Biochemist: The target is a GNAT family acetyltransferase from Bacillaceae.

Target sequence: MDYQVRFLLKSDLLICSKTYTDVFNRPPWNDGWEREKAQERLADIFYQPKFVGIGAFTEEGTLIGFLLGYSEKWVKANHFYLNEMCVASAYQGRGIGSSLIDELETYCVDHNINSIYLLTAREGLTEAFYKKNGFNSNTGMVMLAKRLEANNQ

Starting minibinder sequence: MSEEDYEKMMEKLKDAMETYEDDQEKMLEKLYEIAEEFDSEKVKEELEVLQEAYDNGVKNVIDVLII

Computed backbone of the complex, before any changes:
Amino acid sequence: MDYQVRFLLKSDLLICSKTYTDVFNRPPWNDGWEREKAQERLADIFYQPKFVGIGAFTEEGTLIGFLLGYSEKWVKANHFYLNEMCVASAYQGRGIGSSLIDELETYCVDHNINSIYLLTAREGLTEAFYKKNGFNSNTGMVMLAKRLEANNQ
Amino acid sequence: MSEEDYEKMMEKLKDAMETYEDDQEKMLEKLYEIAEEFDSEKVKEELEVLQEAYDNGVKNVIDVLII
Repeated sequence: MDYQVRFLLKSDLLICSKTYTDVFNRPPWNDGWEREKAQERLADIFYQPKFVGIGAFTEEGTLIGFLLGYSEKWVKANHFYLNEMCVASAYQGRGIGSSLIDELETYCVDHNINSIYLLTAREGLTEAFYKKNGFNSNTGMVMLAKRLEANNQ
Repeated sequence: MSEEDYEKMMEKLKDAMETYEDDQEKMLEKLYEIAEEFDSEKVKEELEVLQEAYDNGVKNVIDVLII
């Protein structure tokens, strides 16, 4: 399978939104995204000041995987937040996700970014996979959330 | 799950993925064994997805979950 990895442009938003919807509406996620809502979600990431998107494309120009994130300024070196990543369902299991991460790592080294962080499901194979690949829990930090009630209008 | 059991399970999952990288069938067998040992419903649910991918000819089944 021949494909090329390149940085995404704002004009890639629509095709990324289609791929995102197709992937995350399937098992195991079953998110239930409408196309327009997924586009709004991804637009919020695309328009971050330090946005970086990386996509994998076939020779025919078909998008088959991508990651989205942005760098964040820090004291000595910057950090990168990997916000979204997906590989088109028909192309999963072929190492495309790993190729996207490798390109991100190269970008980070070249741009004074010394860490990549992400949020993933706890206590599962996805967490174990990232740990096998050098990601670790930040034991000095916790993720805390507070649920807010919606108004009935 | 206790913190000790969590750390032990994560280490075993990681070791299984490393040890059986080139034998996806054995890797899945070992991962199911670990899921049973720790009674982990989360890992069992994920394994159903990986097993389906394996049955359909996917060569690196873990990649299905890292998107």

All structures and effects here are computed, not measured by experiment.

What is the predicted consequence of M17Q for binding?

Structural biologist: Decline. In the starting design, our reference, Met17 on helix 1 lies against the target's Leu125, Ala128, Phe129 and Lys132. With glutamine, no reliable bound arrangement emerges. A polar amide probably suits this largely hydrophobic patch poorly, so methionine stays.

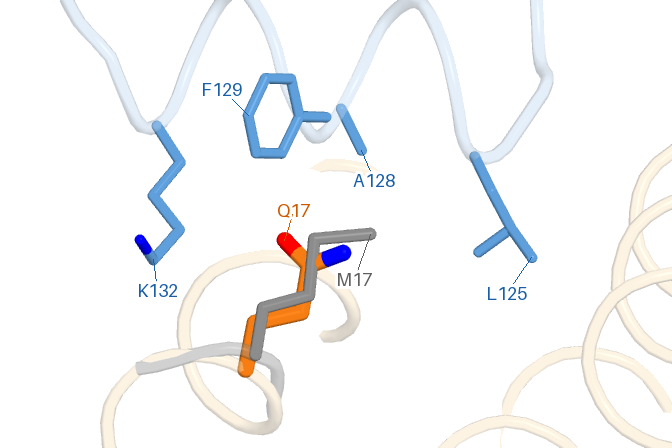
M17Q overlaid on the reference pose, with the old side chain gray, the new one orange, and target residues Leu125, Ala128, Phe129 and Lys132 blue. Here and below, any dashes link polar atoms that lie close in one sampled model; only those that persist from model to model count as bonds in the text.

Biochemist: After I66Y, does the binder attach better than before?

Structural biologist: No, it is predicted to attach about as before. This loop residue trades the target's Phe129 for Phe24 and Trp29. Elsewhere, binder Glu46 gains hydrogen bonds to target Thr126 while binder Leu65 loses its own, and other packing shifts too. Gains and losses may cancel, and the reference keeps isoleucine.

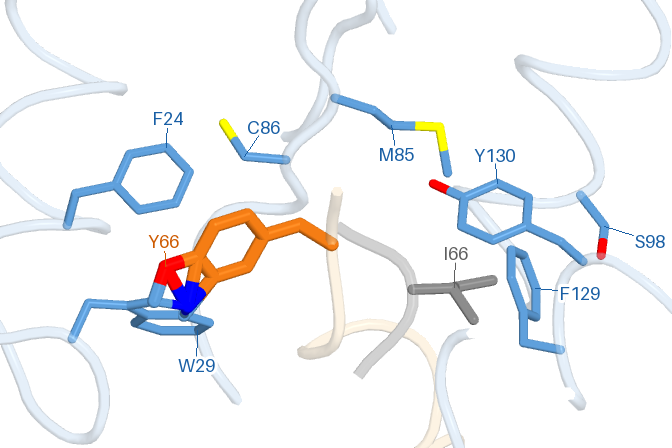
I66Y with target residues including Phe24, Trp29 and Phe129.

Biochemist: Does V64N compromise recognition of the target?

Structural biologist: Yes, predicted recognition suffers. Val64 on binder helix 4 only grazes the target's Trp29, yet the asparagine design cannot be placed with confidence. That contact explains little, though asparagine may destabilize the helix. Valine stays.

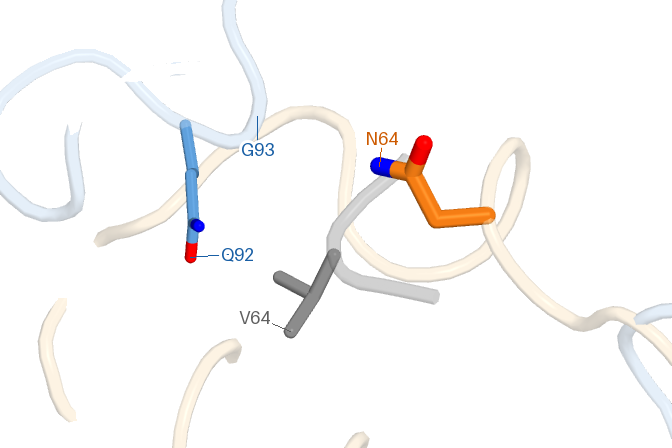
V64N overlaid on the reference pose, near target Gln92 and Gly93.

Biochemist: What does N60L do to the strength of the complex?

Structural biologist: It is predicted to weaken it. The binder's Asn60 sits in a loop and just brushes target Gly93, and with leucine the docking becomes uncertain. Asparagine often supports turns and the starts of helices, so its value may lie in shaping the binder. It is retained.

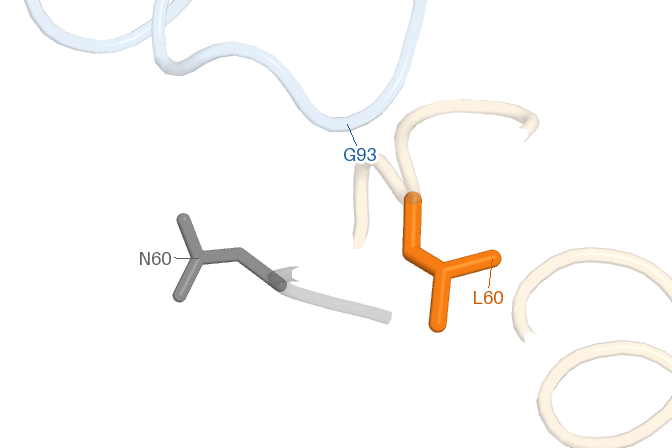
N60L overlaid on the reference pose, beside target Gly93.

Biochemist: How would you sum up the modelled effect of M17L on binding?

Structural biologist: Improvement. Leucine keeps the contacts with target Ala128, Phe129 and Lys132. It gives up Leu125, which binder Ile62 now touches, and binder Met10 gains target Gly124. Together with the glutamine result, this suggests the site prefers a hydrophobic side chain, with the less flexible leucine fitting better. This design becomes the reference.

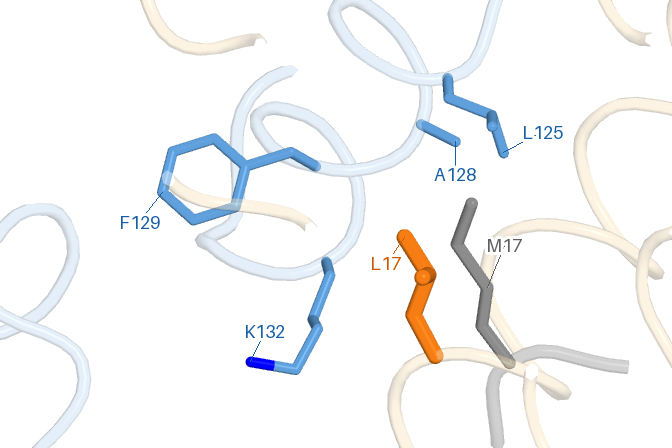
M17L with target Leu125, Ala128, Phe129 and Lys132.

Biochemist: Does adding D63E make the binder attach better?

Structural biologist: No, it is expected to attach less well. Asp63 on binder helix 4 rests against target Val87 and hydrogen-bonds to the backbone of Ile96. Glutamate bonds to the target backbone from Gly93 through Gly97, so the contacts alone don't explain the decline. Its extra length may strain the fit. Aspartate stays.

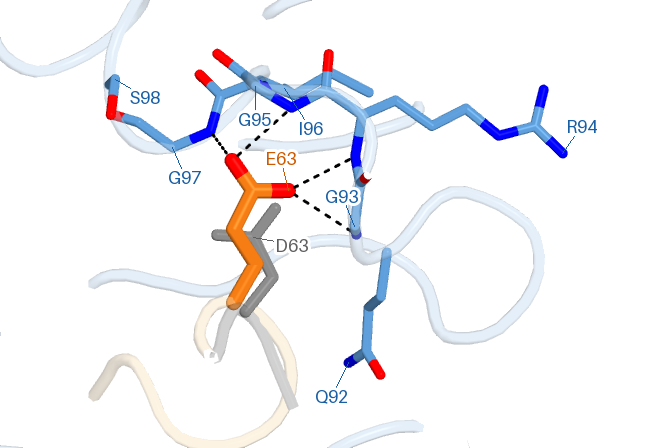
D63E with the target stretch from Gln92 to Ser98.

Biochemist: Is recognition compromised by D63Q?

Structural biologist: Yes, severely, in the prediction. Aspartate's hold on the backbone of target Ile96 gives way to a complex with no well-defined arrangement. Glutamine is about the size of glutamate but neutral, and its larger penalty suggests that negative charge matters here.

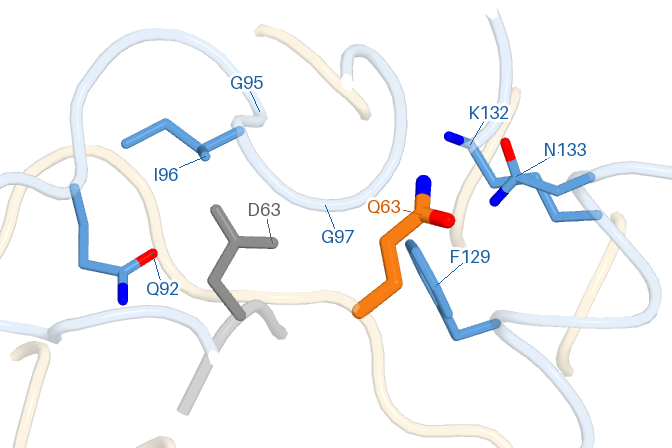
D63Q overlaid on the reference pose, near target Gly95, Ile96 and Gly97.

Biochemist: How does D63Y affect the strength of the complex?

Structural biologist: It greatly weakens the modelled complex, leaving no convincing placement. Tyrosine removes the charge and brings a bulky ring, which probably fits badly where aspartate approaches the target's glycine-rich backbone.

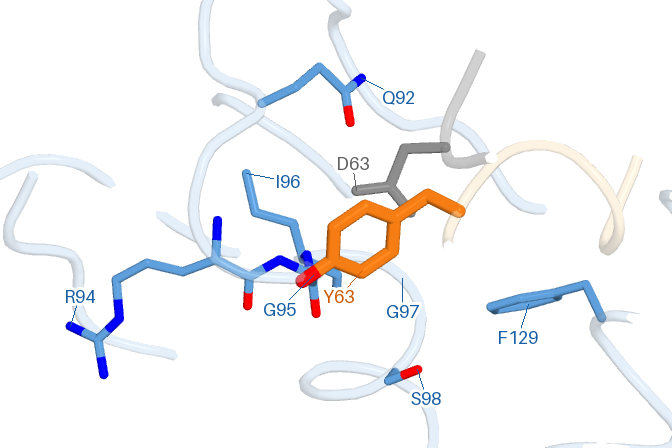
D63Y overlaid on the reference pose, near target Arg94, Gly95, Ile96 and Phe129.

Biochemist: Briefly, what is the binding consequence of E46L?

Structural biologist: A steep predicted decline. Glu46 on binder helix 3 lies against target Gly124 and Leu125 and hydrogen-bonds to the Leu125 backbone. The leucine design has no dependable docking. Backbone NH groups at the start of a helix are good partners for a carboxylate, and leucine would likely leave them unsatisfied. Glutamate stays.

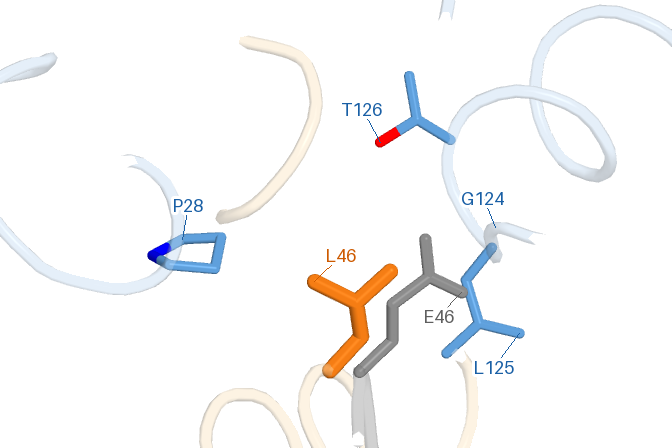
E46L with target Pro28, Gly124, Leu125 and Thr126.

Biochemist: With M1N, does the binder attach better?

Structural biologist: No, it is predicted to attach far less well. The binder's Met1 makes only glancing contact with target Glu123, yet with asparagine the binder's position is unresolved. The contacts don't account for so large an effect. The reference is unchanged.

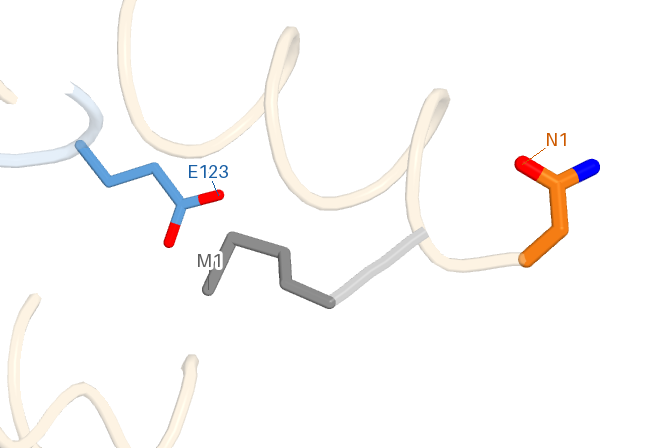
M1N overlaid on the reference pose, beside target Glu123.

Biochemist: Does D63N compromise recognition?

Structural biologist: Yes, computed recognition is badly compromised, and no clear binding mode remains. Asparagine nearly matches aspartate in shape and can still form hydrogen bonds, so size alone seems insufficient. The target backbone around Ile96 apparently favors the charged carboxylate.

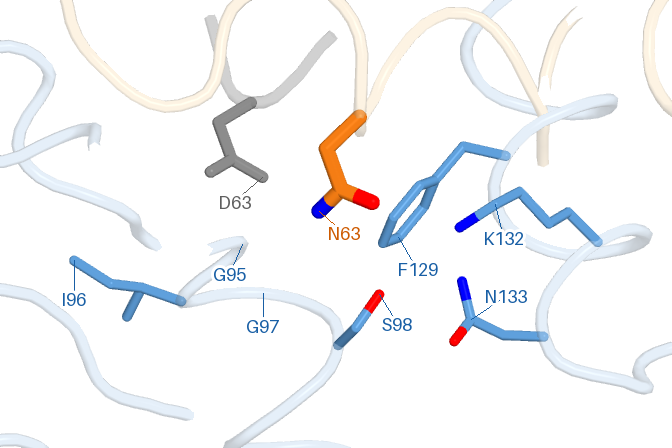
D63N overlaid on the reference pose, near target Gly95, Ile96, Gly97 and Ser98.

Biochemist: And what does D63I do to the complex?

Structural biologist: It is predicted to weaken it sharply. Isoleucine might seem a reasonable neighbor for target Val87, but the design finds no reliable seat. Its side chain cannot hydrogen-bond to the target backbone, which plausibly outweighs any hydrophobic benefit. The reference keeps Asp63.

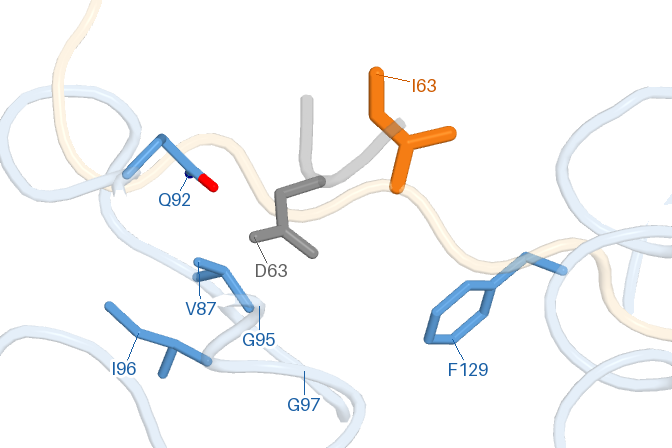
D63I overlaid on the reference pose, near target Val87, Gly95 and Ile96.

Biochemist: What is the short verdict on K42I?

Structural biologist: A large improvement in predicted binding. Lys42 on binder helix 3 touches target Gly124, whereas isoleucine rests against Glu123. Farther away, binder Lys59 gains target Gln92, and binder Asn60 and Asp63 gain Gly95, while binder Tyr6 loses Arg122. A compact nonpolar side chain may let the whole binder settle more favorably. This design, carrying M17L+K42I, is the new reference.

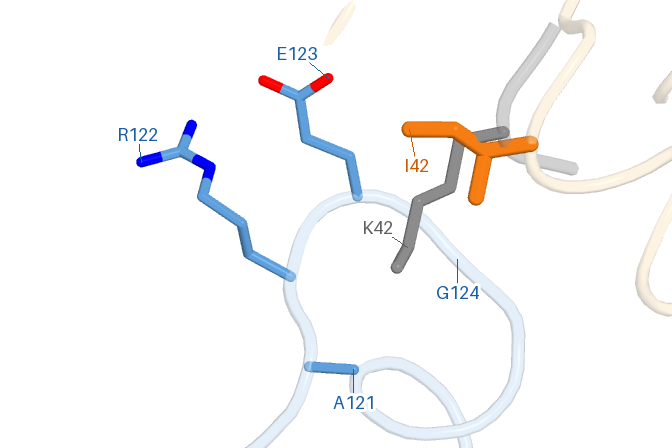
K42I with target Ala121, Arg122, Glu123 and Gly124.

Biochemist: Does the binder attach better after Y6Q?

Structural biologist: Yes, it is predicted to attach better. Tyr6 on binder helix 1 lies against target Glu123 and hydrogen-bonds to Glu127. Glutamine keeps the Glu123 contact and bonds to that residue's backbone instead. The slimmer amide may suit this loop better, and a backbone partner is usually less mobile than a side chain. Y6Q joins the reference.

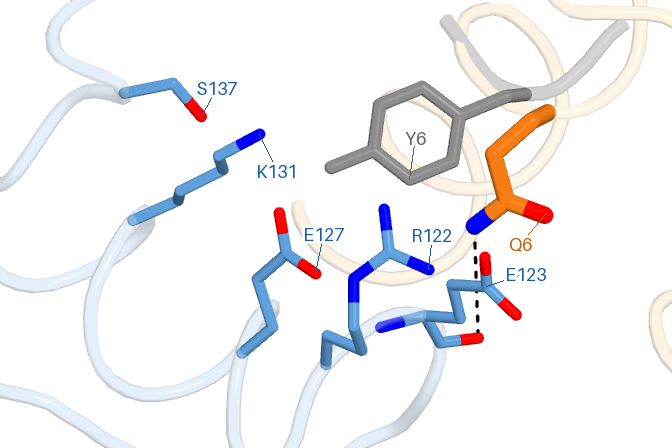
Y6Q with target residues including Arg122, Glu123 and Glu127.

Biochemist: Does K14D impair recognition of the target?

Structural biologist: Yes, the predicted damage is large. Lys14 on binder helix 1 lies alongside target Lys131 and Lys132, and with aspartate no trustworthy complex emerges. An acid looks attractive beside lysines, but the existing contact may depend on lysine's long hydrocarbon stem. Aspartate is short and also a poorer helix former. Lysine stays.

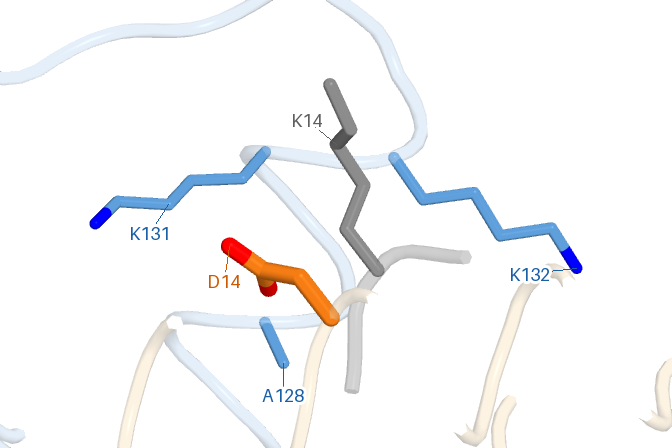
K14D overlaid on the reference pose, near target Ala128, Lys131 and Lys132.

Biochemist: What happens to the strength of the complex with L47Y?

Structural biologist: It drops greatly in the prediction. Leu47 on binder helix 3 presses against target Leu125, while tyrosine makes no consistent contact with the target. Binder Val43 also loses Leu125, and binder Asp63 loses its packing against Ile96. The larger ring probably distorts the fit around Leu125, so leucine is kept.

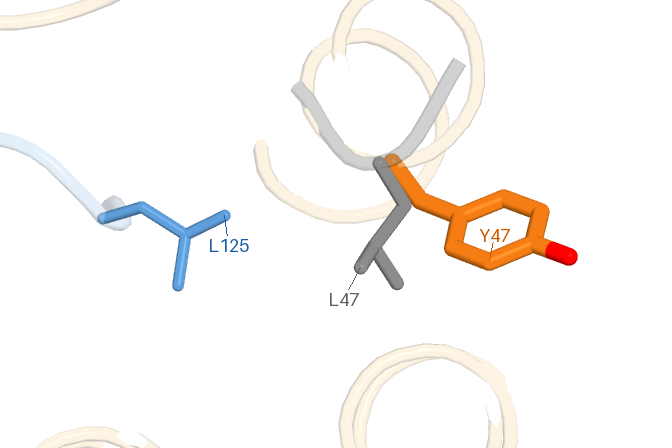
L47Y beside target Leu125.

Biochemist: What does L50F mean for binding?

Structural biologist: A large computed decline. Leu50, a turn farther along the same binder helix, also touches target Leu125, and the phenylalanine design cannot be positioned reliably. Both side chains are hydrophobic, so size or shape is the likely problem. The reference stands.

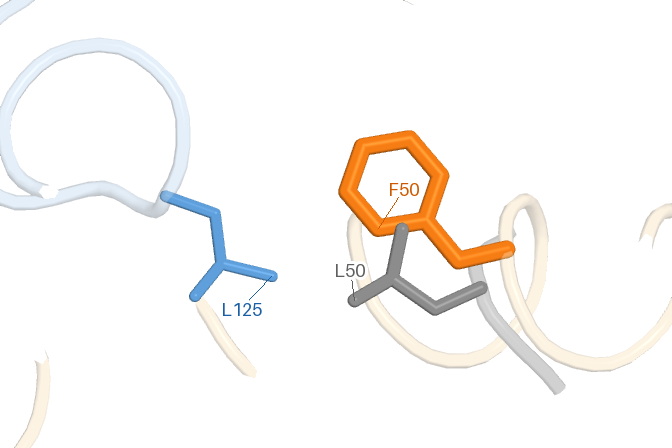
L50F overlaid on the reference pose, beside target Leu125.

Biochemist: Does L65S make the binder attach better?

Structural biologist: No, it is expected to attach much less well. Leu65 on binder helix 4 contacts target Leu125, and its backbone hydrogen-bonds to Thr126. With serine the bound arrangement is uncertain. Serine could in principle make the same backbone bond, which points to lost hydrophobic packing as the cause. Leucine stays.

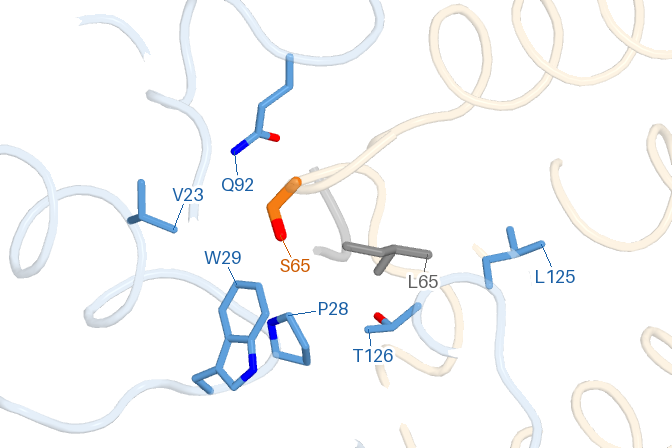
L65S overlaid on the reference pose, near target Trp29, Leu125 and Thr126.

Biochemist: Which design is best overall?

Structural biologist: The one carrying Y6Q+M17L+K42I, which is predicted to bind far better than the starting design and has a confidently modelled interface.

Its sequence: MSEEDQEKMMEKLKDALETYEDDQEKMLEKLYEIAEEFDSEIVKEELEVLQEAYDNGVKNVIDVLII

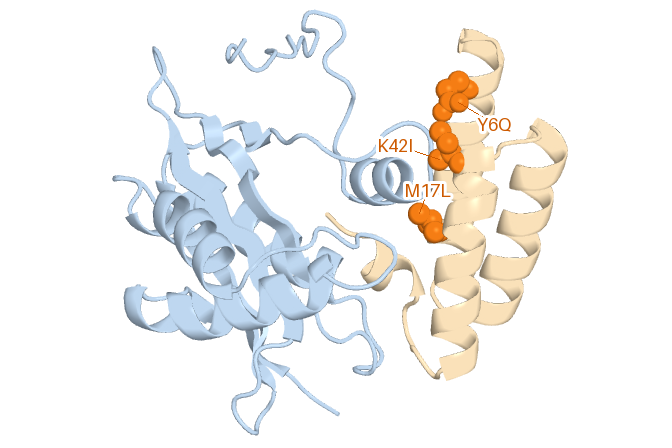
The whole final complex, with the target pale blue, the binder pale orange and the side chains changed by Y6Q+M17L+K42I as orange spheres.

Biochemist: What does this target want from a binder?

Structural biologist: The predictions favor a snug aliphatic pocket around the target's Leu125, built from binder Leu13, Leu31, Val43, Leu47, Leu50, Ile62 and Leu65. Next to it, binder Leu17 covers target Ala128, Phe129 and Lys132. At the target's Glu123, they favor isoleucine at binder position 42 for packing and glutamine at position 6 for a hydrogen bond to the backbone.

They also favor carboxylates facing the target's backbone: binder Glu46 at Leu125, and binder Asp63 at Ile96 and Gly97. Position 63 appears to need both the charge and the short reach, since glutamate does worse and every neutral replacement tried does far worse.

On the binder, the predictions argue against aromatic rings at 47 and 50, polar replacements at 17 and 65, leucine at 46 and aspartate at 14. Position 66 tolerates tyrosine without benefit. Light contact does not make a position free to change, because the mutations at Met1, Asn60 and Val64 all reduce predicted binding.